Engineer: The target is a YbaK/aminoacyl-tRNA synthetase-associated domain-containing protein from Myroides.

Target sequence: MNHLKVKDYLKSKGFEDRFIEFKESTATVGEAAIAIGCDSDQIAKSITLYAPEEGTAILVVASGNSKIDNKAFKDTFGIKAKMLKYEDVEELVGHKVGGVCPFKVKGSTKIYFDESLKKHQVLYPAGGSANTVVKLKQEELLDLCDFVDWVSVTK

Starting minibinder: DEEDDEDETEEELEEEIRNLAKLFAAVGVMEEFRAAEEEAKREAGGNSTRAIYRRARSLYYVLFQF

Folding the sequences together gives this model.
Amino acid sequence: MNHLKVKDYLKSKGFEDRFIEFKESTATVGEAAIAIGCDSDQIAKSITLYAPEEGTAILVVASGNSKIDNKAFKDTFGIKAKMLKYEDVEELVGHKVGGVCPFKVKGSTKIYFDESLKKHQVLYPAGGSANTVVKLKQEELLDLCDFVDWVSVTK
Amino acid sequence: DEEDDEDETEEELEEEIRNLAKLFAAVGVMEEFRAAEEEAKREAGGNSTRAIYRRARSLYYVLFQF
């Protein structure tokens, strides 16, 4: 629910020192990049959309400056890209809006990594709240998440 | 293509806009949402619902999230 479950998970994997809590908001790509002092494209943002099966979601992790390519998404998943309703985010994903990340998500959510991430060795996903960030190498992010596959659904 | 919302009714688009507003509010960026809304209204001239939706959705993908 809150960032404690993400922090505890990272601790259990030996990555506690990568978990960073800020005084200010890091809920947006721009805010996070400023707080961290990184390129905004290094923010590994999590975009949540409805999956084909009722009661399930797709979580796409993508580079900070990218955006969903609706045609590529439909070609890949067989459905229109449709953002989760505000009310469904926590229920389907297990994180509140503003802290969505690929760690400790509910089983109703399938995680995909977008090819846009491959251009960066260091990435900064959220830590489960609107003021937490995790500093990871790309390979570490992949190893810490139970993701389905790579996709190419952004532009 | 970026215009994959052509089948949506105005009522459906208005609901999507309301949802986007909730998402923007939750992360504290309502000024950006309102600016996008006003710009879309200026560009469209008439019925602005689809223009607002497209601009807000695009902004959502760029700003959101963490």

Analyst: Every structure and change in binding here is a computed prediction, not a laboratory measurement.

Engineer: What does S58Q/Y61W/F64L do to the binder?

Analyst: Predicted binding is essentially unchanged. In helix 4, Q58 keeps serine's hydrogen bond to target K67. W61 keeps tyrosine's contacts with target K45, I47, K67 and I68, and its larger ring also reaches M83. Loop position 64 only grazes the target either way. The starting design remains the current lead.

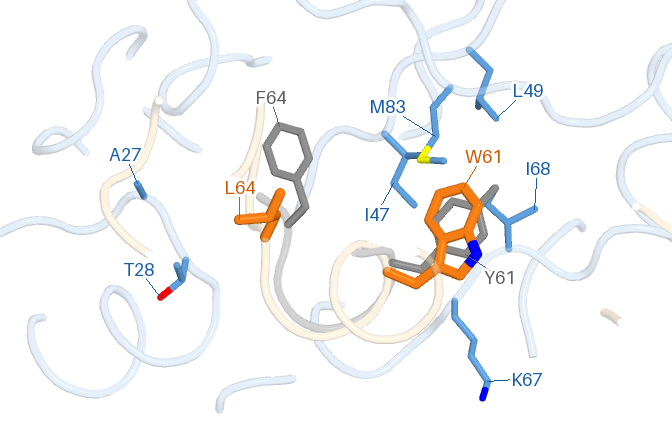
Y61W and F64L near target T28, I47, K67, I68 and M83, with old side chains gray, new ones orange and target residues blue. Only one of the repeated predictions is pictured each time, with dashes for its possible hydrogen bonds; some don't hold up in repeat predictions, and the text doesn't count them.

Engineer: And V62E/L63N/F66V?

Analyst: It is predicted to be harmless, but no gain, so it is set aside. E62 adds a salt bridge to target K67, and N63 keeps the backbone hydrogen bond to target V29. V66 gives up phenylalanine's contacts, including target T26, P125 and A126, for S46 and V97. Gains and losses may cancel.

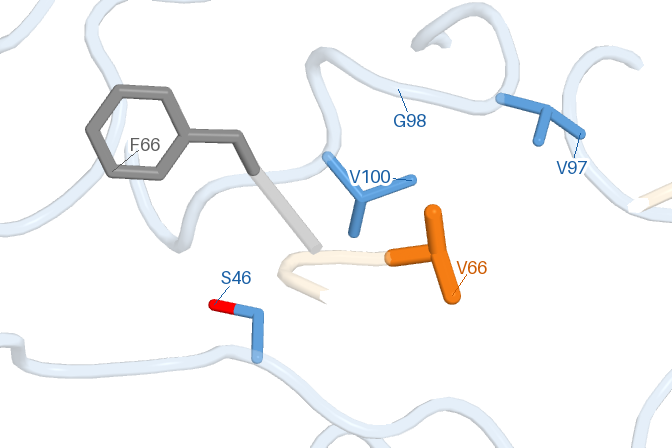
F66V near target S46, V97 and V100, with the old binder overlaid on the new pose.

Engineer: How does V62L/Q65G/F66V fare?

Analyst: This variant is predicted to bind more tightly and becomes the current lead. The longer L62 touches target N65 as well as K67. Where Q65 made only glancing contact, G65 forms a backbone hydrogen bond with target S46. V66 now nestles among target T26, T28, V29, A32, I43 and A126. Glycine's flexibility may let the tail settle, though no single mutation can take the credit.

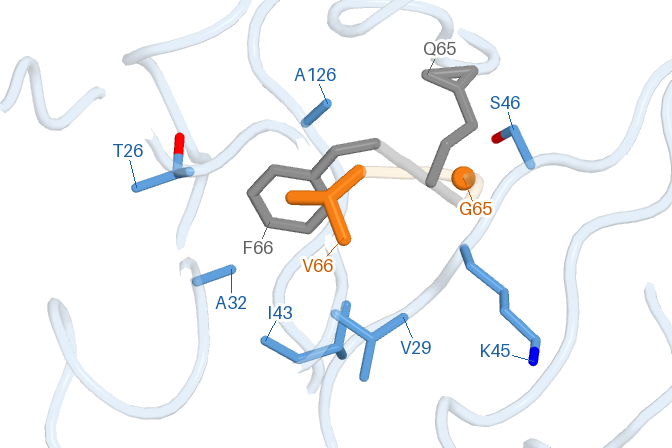
F66V and Q65G near target T26, V29, A32, I43, S46 and A126.

Engineer: What about L20R/Y53M/Y60H?

Analyst: Predicted binding is much weaker. L20, in helix 2, rested on target M83, whereas R20 finds no stable partner. In helix 4, M53 loses tyrosine's faint touch on M83, while H60 still packs there. The binder shifts, and its D4 and E8 let go of target K80. A charge at 20 plausibly suits that greasy methionine poorly.

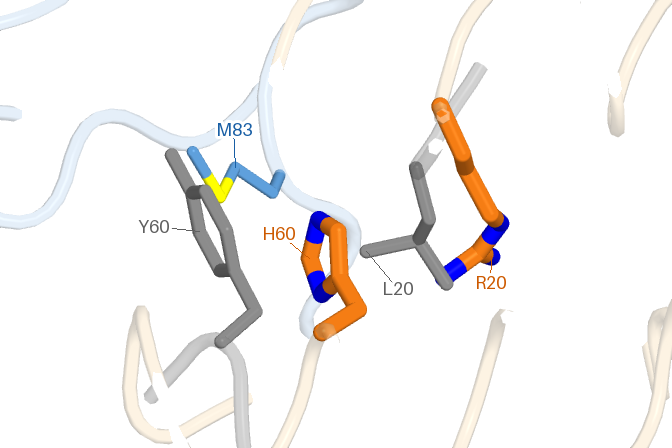
Y60H and L20R beside target M83.

Engineer: Suppose the current lead takes L62D/L63R/F64I.

Analyst: That is predicted to be harmful. The short, charged D62 loses leucine's packing on target N65 and K67. R63 retains the backbone bond to target V29, and I64 remains peripheral. Binder V66 also slips off target A32, so the tail may sit less snugly.

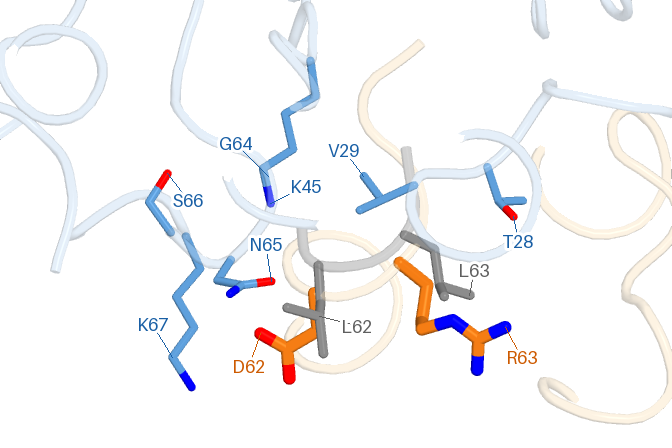
L62D and L63R near target V29, K45, N65 and K67.

Engineer: What happens with E8M/Y60E/L62R?

Analyst: Predicted binding stays about level, and the current lead stands. M8 loses the salt bridge to target K80, E60 still lies against target M83, and R62 trades packing for a hydrogen bond involving the backbone at target K67. The pose moves and binder E16 pairs with target K85, which may compensate.

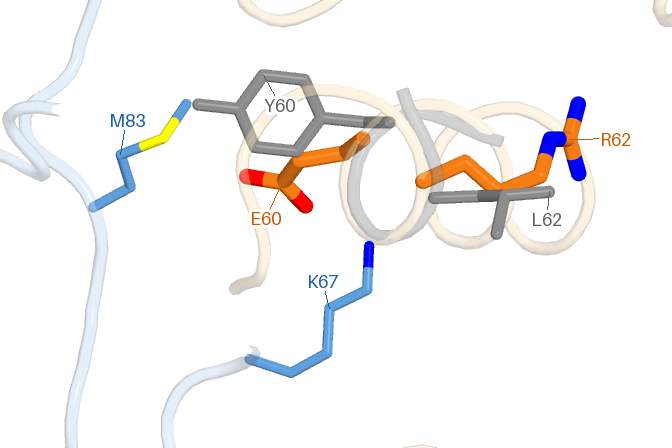
L62R and Y60E near target K67 and M83, with the old binder overlaid on the new pose.

Engineer: And L20K/K22R/L63F?

Analyst: By the model, it is far less likely to bind. K20 hardly reaches target M83, and binder R57 loses that residue too. R22 preserves lysine's packing on target Y86 and salt bridge to E87, while F63 adds contact with target T28. Charge at 20 is again a suspect.

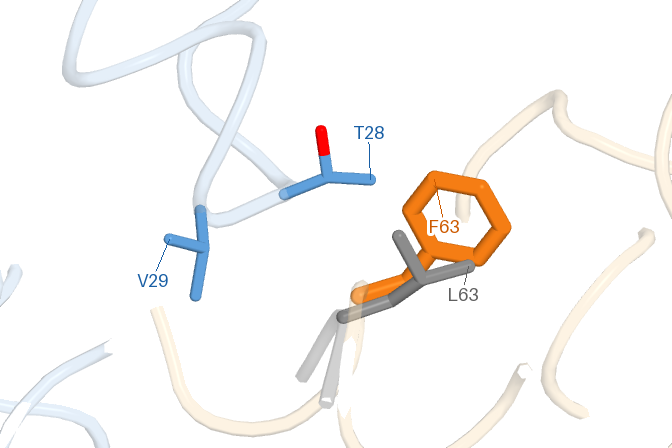
L63F beside target T28 and V29.

Engineer: What comes of V29I/L63N/G65I?

Analyst: Predicted binding is unchanged, so none is kept. Binder position 29, in helix 3, only skims target T28 either way, and N63 holds the same backbone bond as leucine. I65 loses glycine's bond to target S46, but binder V66 gains one to target V100. The tail apparently has more than one workable arrangement.

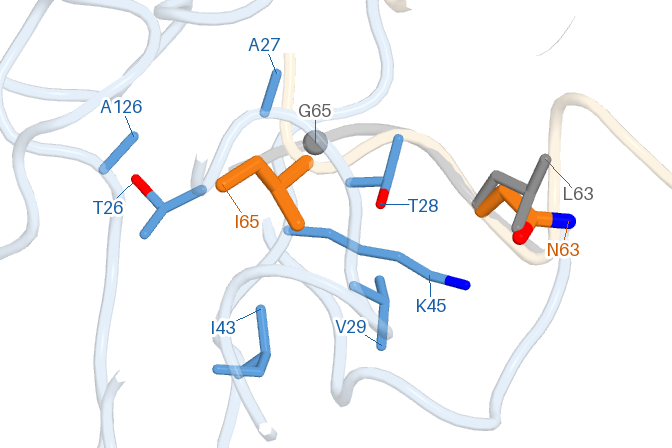
G65I and L63N near target A27, T28, V29 and K45.

Engineer: How about E3P/R57D/L63F?

Analyst: It is predicted to bind more weakly. P3, in helix 1, drops a marginal contact with target N70, and D57 seems too short to lie along target M83 as arginine did. F63 again touches target T28, and again the binder loses V27's contact with target V97 and S58's with target K67. That repetition suggests the ring disturbs its surroundings.

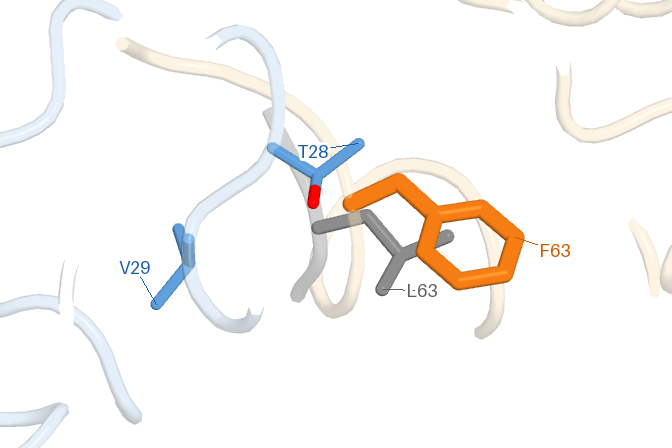
L63F next to target T28 and V29.

Engineer: What does E16L/L20P/F64Y give?

Analyst: Predicted binding is greatly reduced. The model cannot place this variant reliably, so there are no new contacts to interpret. E16 and F64 were on the fringe of the interface, but L20 packed on target M83. Proline lacks the backbone NH a helix needs, so it may distort helix 2.

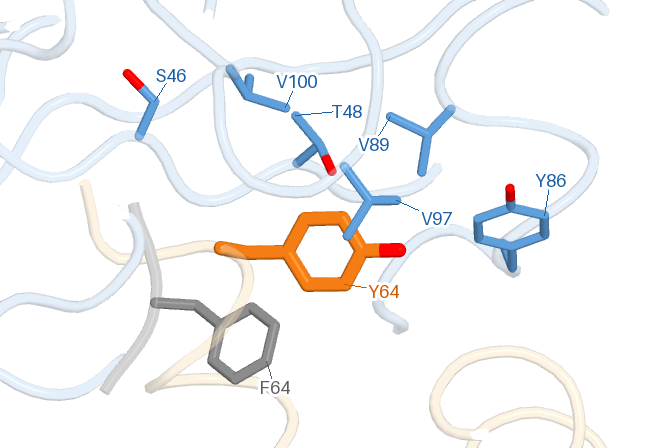
F64Y with target S46, T48, Y86, V97 and V100.

Engineer: And L23F/Y61F/V66I?

Analyst: Predicted binding is stronger, and all three carry forward. In helix 2, F23 extends leucine's contacts with target Y86 and V97 to K85 and V89, filling more of a largely hydrophobic patch. F61 loses tyrosine's hydrogen bond to target N70 but keeps its packing, and binder R57 now bonds to N70.

The tail also rearranges. I66 leaves the pocket around target A32, I43 and A126 to hydrogen-bond with T48, and binder F64 moves in. Binder L62 takes over from L63 in bonding to target V29. Any of these changes could contribute.

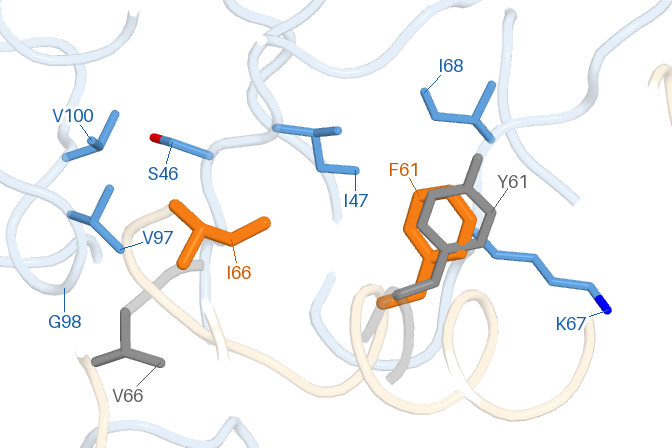
V66I and Y61F near target S46, I47, K67, I68 and V100, with the old binder overlaid on the new pose.

Engineer: What about A26M/F64M/I66V?

Analyst: The combination is predicted to be helpful, making it the current lead. M26 meets target Y86 and V97 as alanine did, but offers more hydrophobic surface. M64 stays in the pocket of target A32, I43, P125, A126 and V133 and adds a backbone bond to S46. V66 pairs its backbone with target S46 and T48. A flexible methionine may help the tail align with that strand.

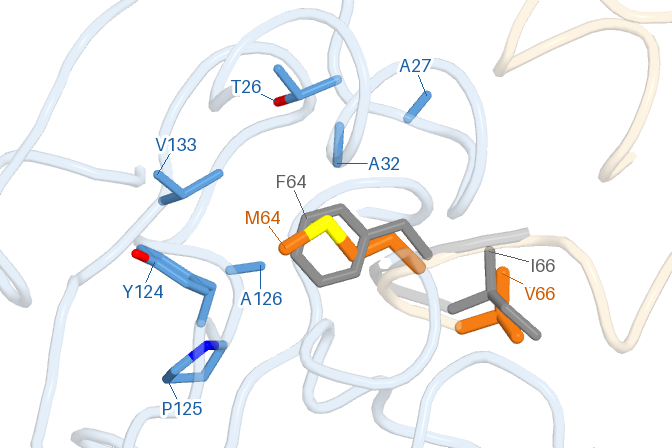
F64M and I66V near target A27, A32, P125, A126 and V133.

Engineer: How does D4S/R57Y/V66A turn out?

Analyst: Predicted binding is much weaker. In helix 1, S4 loses aspartate's hydrogen bonds and packing with target N70 and K80. Y57 still bonds to N70 and adds contact with target M83. A66 loses the pairing with target S46 and T48, and binder M64 loses target A27 and I43. Both ends of the binder seem to loosen.

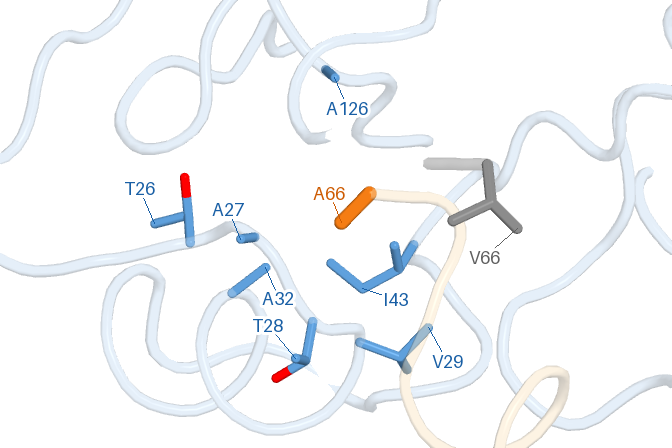
V66A near target T26, A27 and A126, with the old binder overlaid on the new pose.

Engineer: And D4N/E16I/L20F?

Analyst: It is predicted to be harmless, with no advantage over the current lead. N4 reproduces aspartate's contacts with target N70 and K80, suggesting that shape and hydrogen bonding matter more there than charge. I16 gives up only a faint touch on target M83, and F20 covers M83 as leucine did.

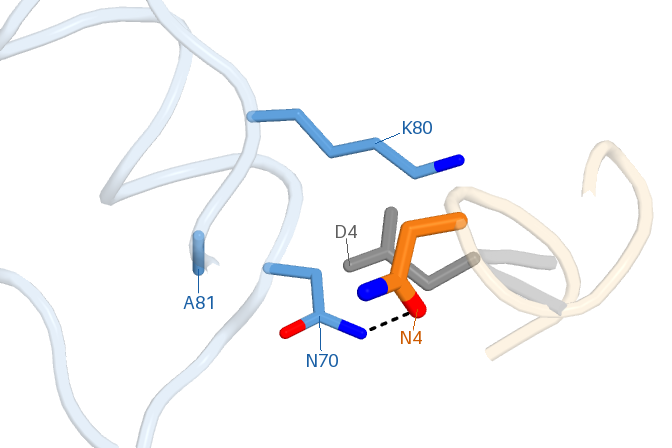
D4N beside target N70, K80 and A81.

Engineer: What is the effect of E16L/L20I/V66A?

Analyst: Predicted binding is reduced. L16 has no lasting contact, and I20 still packs on target M83. A66 again loses target S46 and T48, touching T28 instead. The pose shifts, and binder L62 and M64 lose their backbone bonds to target V29 and A27. Valine favors extended strands more than alanine does, which may explain why both V66A variants come unpaired.

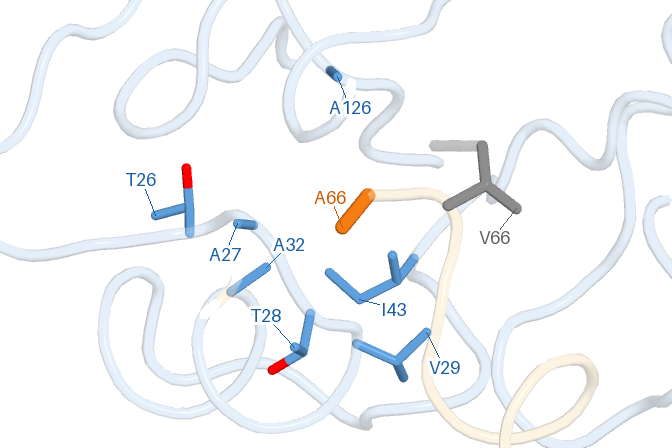
V66A near target T26, A27, T28 and V29, with the old binder overlaid on the new pose.

Engineer: What about L20R/R57M/Y60W?

Analyst: This variant is far less likely to bind, by the model, which finds no dependable placement for it. In the current lead, L20 and Y60 pack on target M83, and R57 bonds to target N70. The new contacts are unknown, but the result fits the other variants with a positive charge at 20.

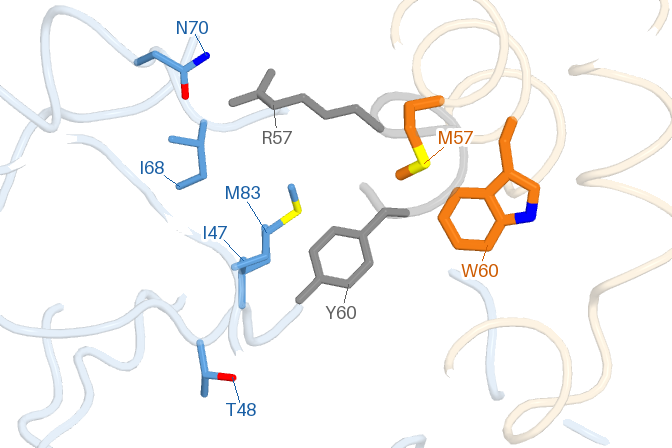
Y60W and R57M near target I68, N70 and M83, with the variant overlaid on the earlier design's pose.

Engineer: Which design is best overall?

Analyst: The one carrying L23F/A26M/Y61F/V62L/F64M/Q65G/F66V relative to the start. Its predicted binding is far stronger, and its modelled interface is confident.

Final sequence: DEEDDEDETEEELEEEIRNLAKFFAMVGVMEEFRAAEEEAKREAGGNSTRAIYRRARSLYFLLMGV

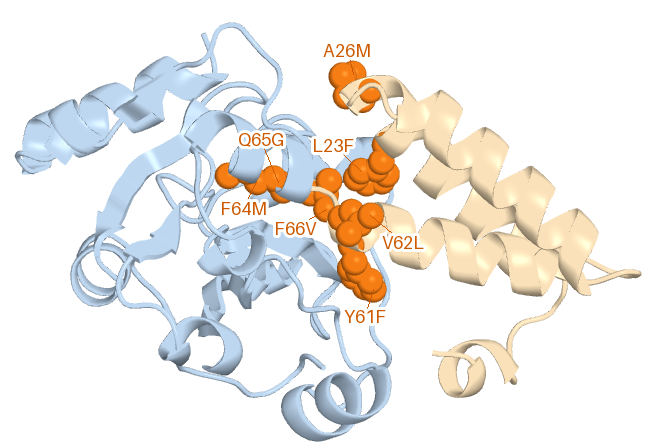
The whole final complex, with the target pale blue, the binder pale orange and side chains that differ from the start as orange spheres.

Engineer: So what does this target want from a binder?

Analyst: The predictions favor hydrophobic packing together with a tail held by backbone hydrogen bonds, though every mutation came in a group, so individual roles are inferred. On helix 2, they favor leucine or phenylalanine at 20 against target M83, and large nonpolar residues at 23 and 26 against target Y86 and V97. On helix 4, an aromatic at 61 suits target I47, K67 and I68. The tail does best with L62 bonding to target V29, M64 in the pocket by target A32 and I43, G65 along target G98 to V100, and V66 paired with target S46 and T48.

Polar support comes from aspartate or asparagine at 4 against target N70 and K80, from binder N19 bonding to the backbone of target L84 and Y86, and from binder K22 pairing with target E87. The predictions argue against a positive charge or proline at 20 and alanine at 66. More tentatively, they disfavor aspartate at 62, phenylalanine or arginine at 63, and replacing R57.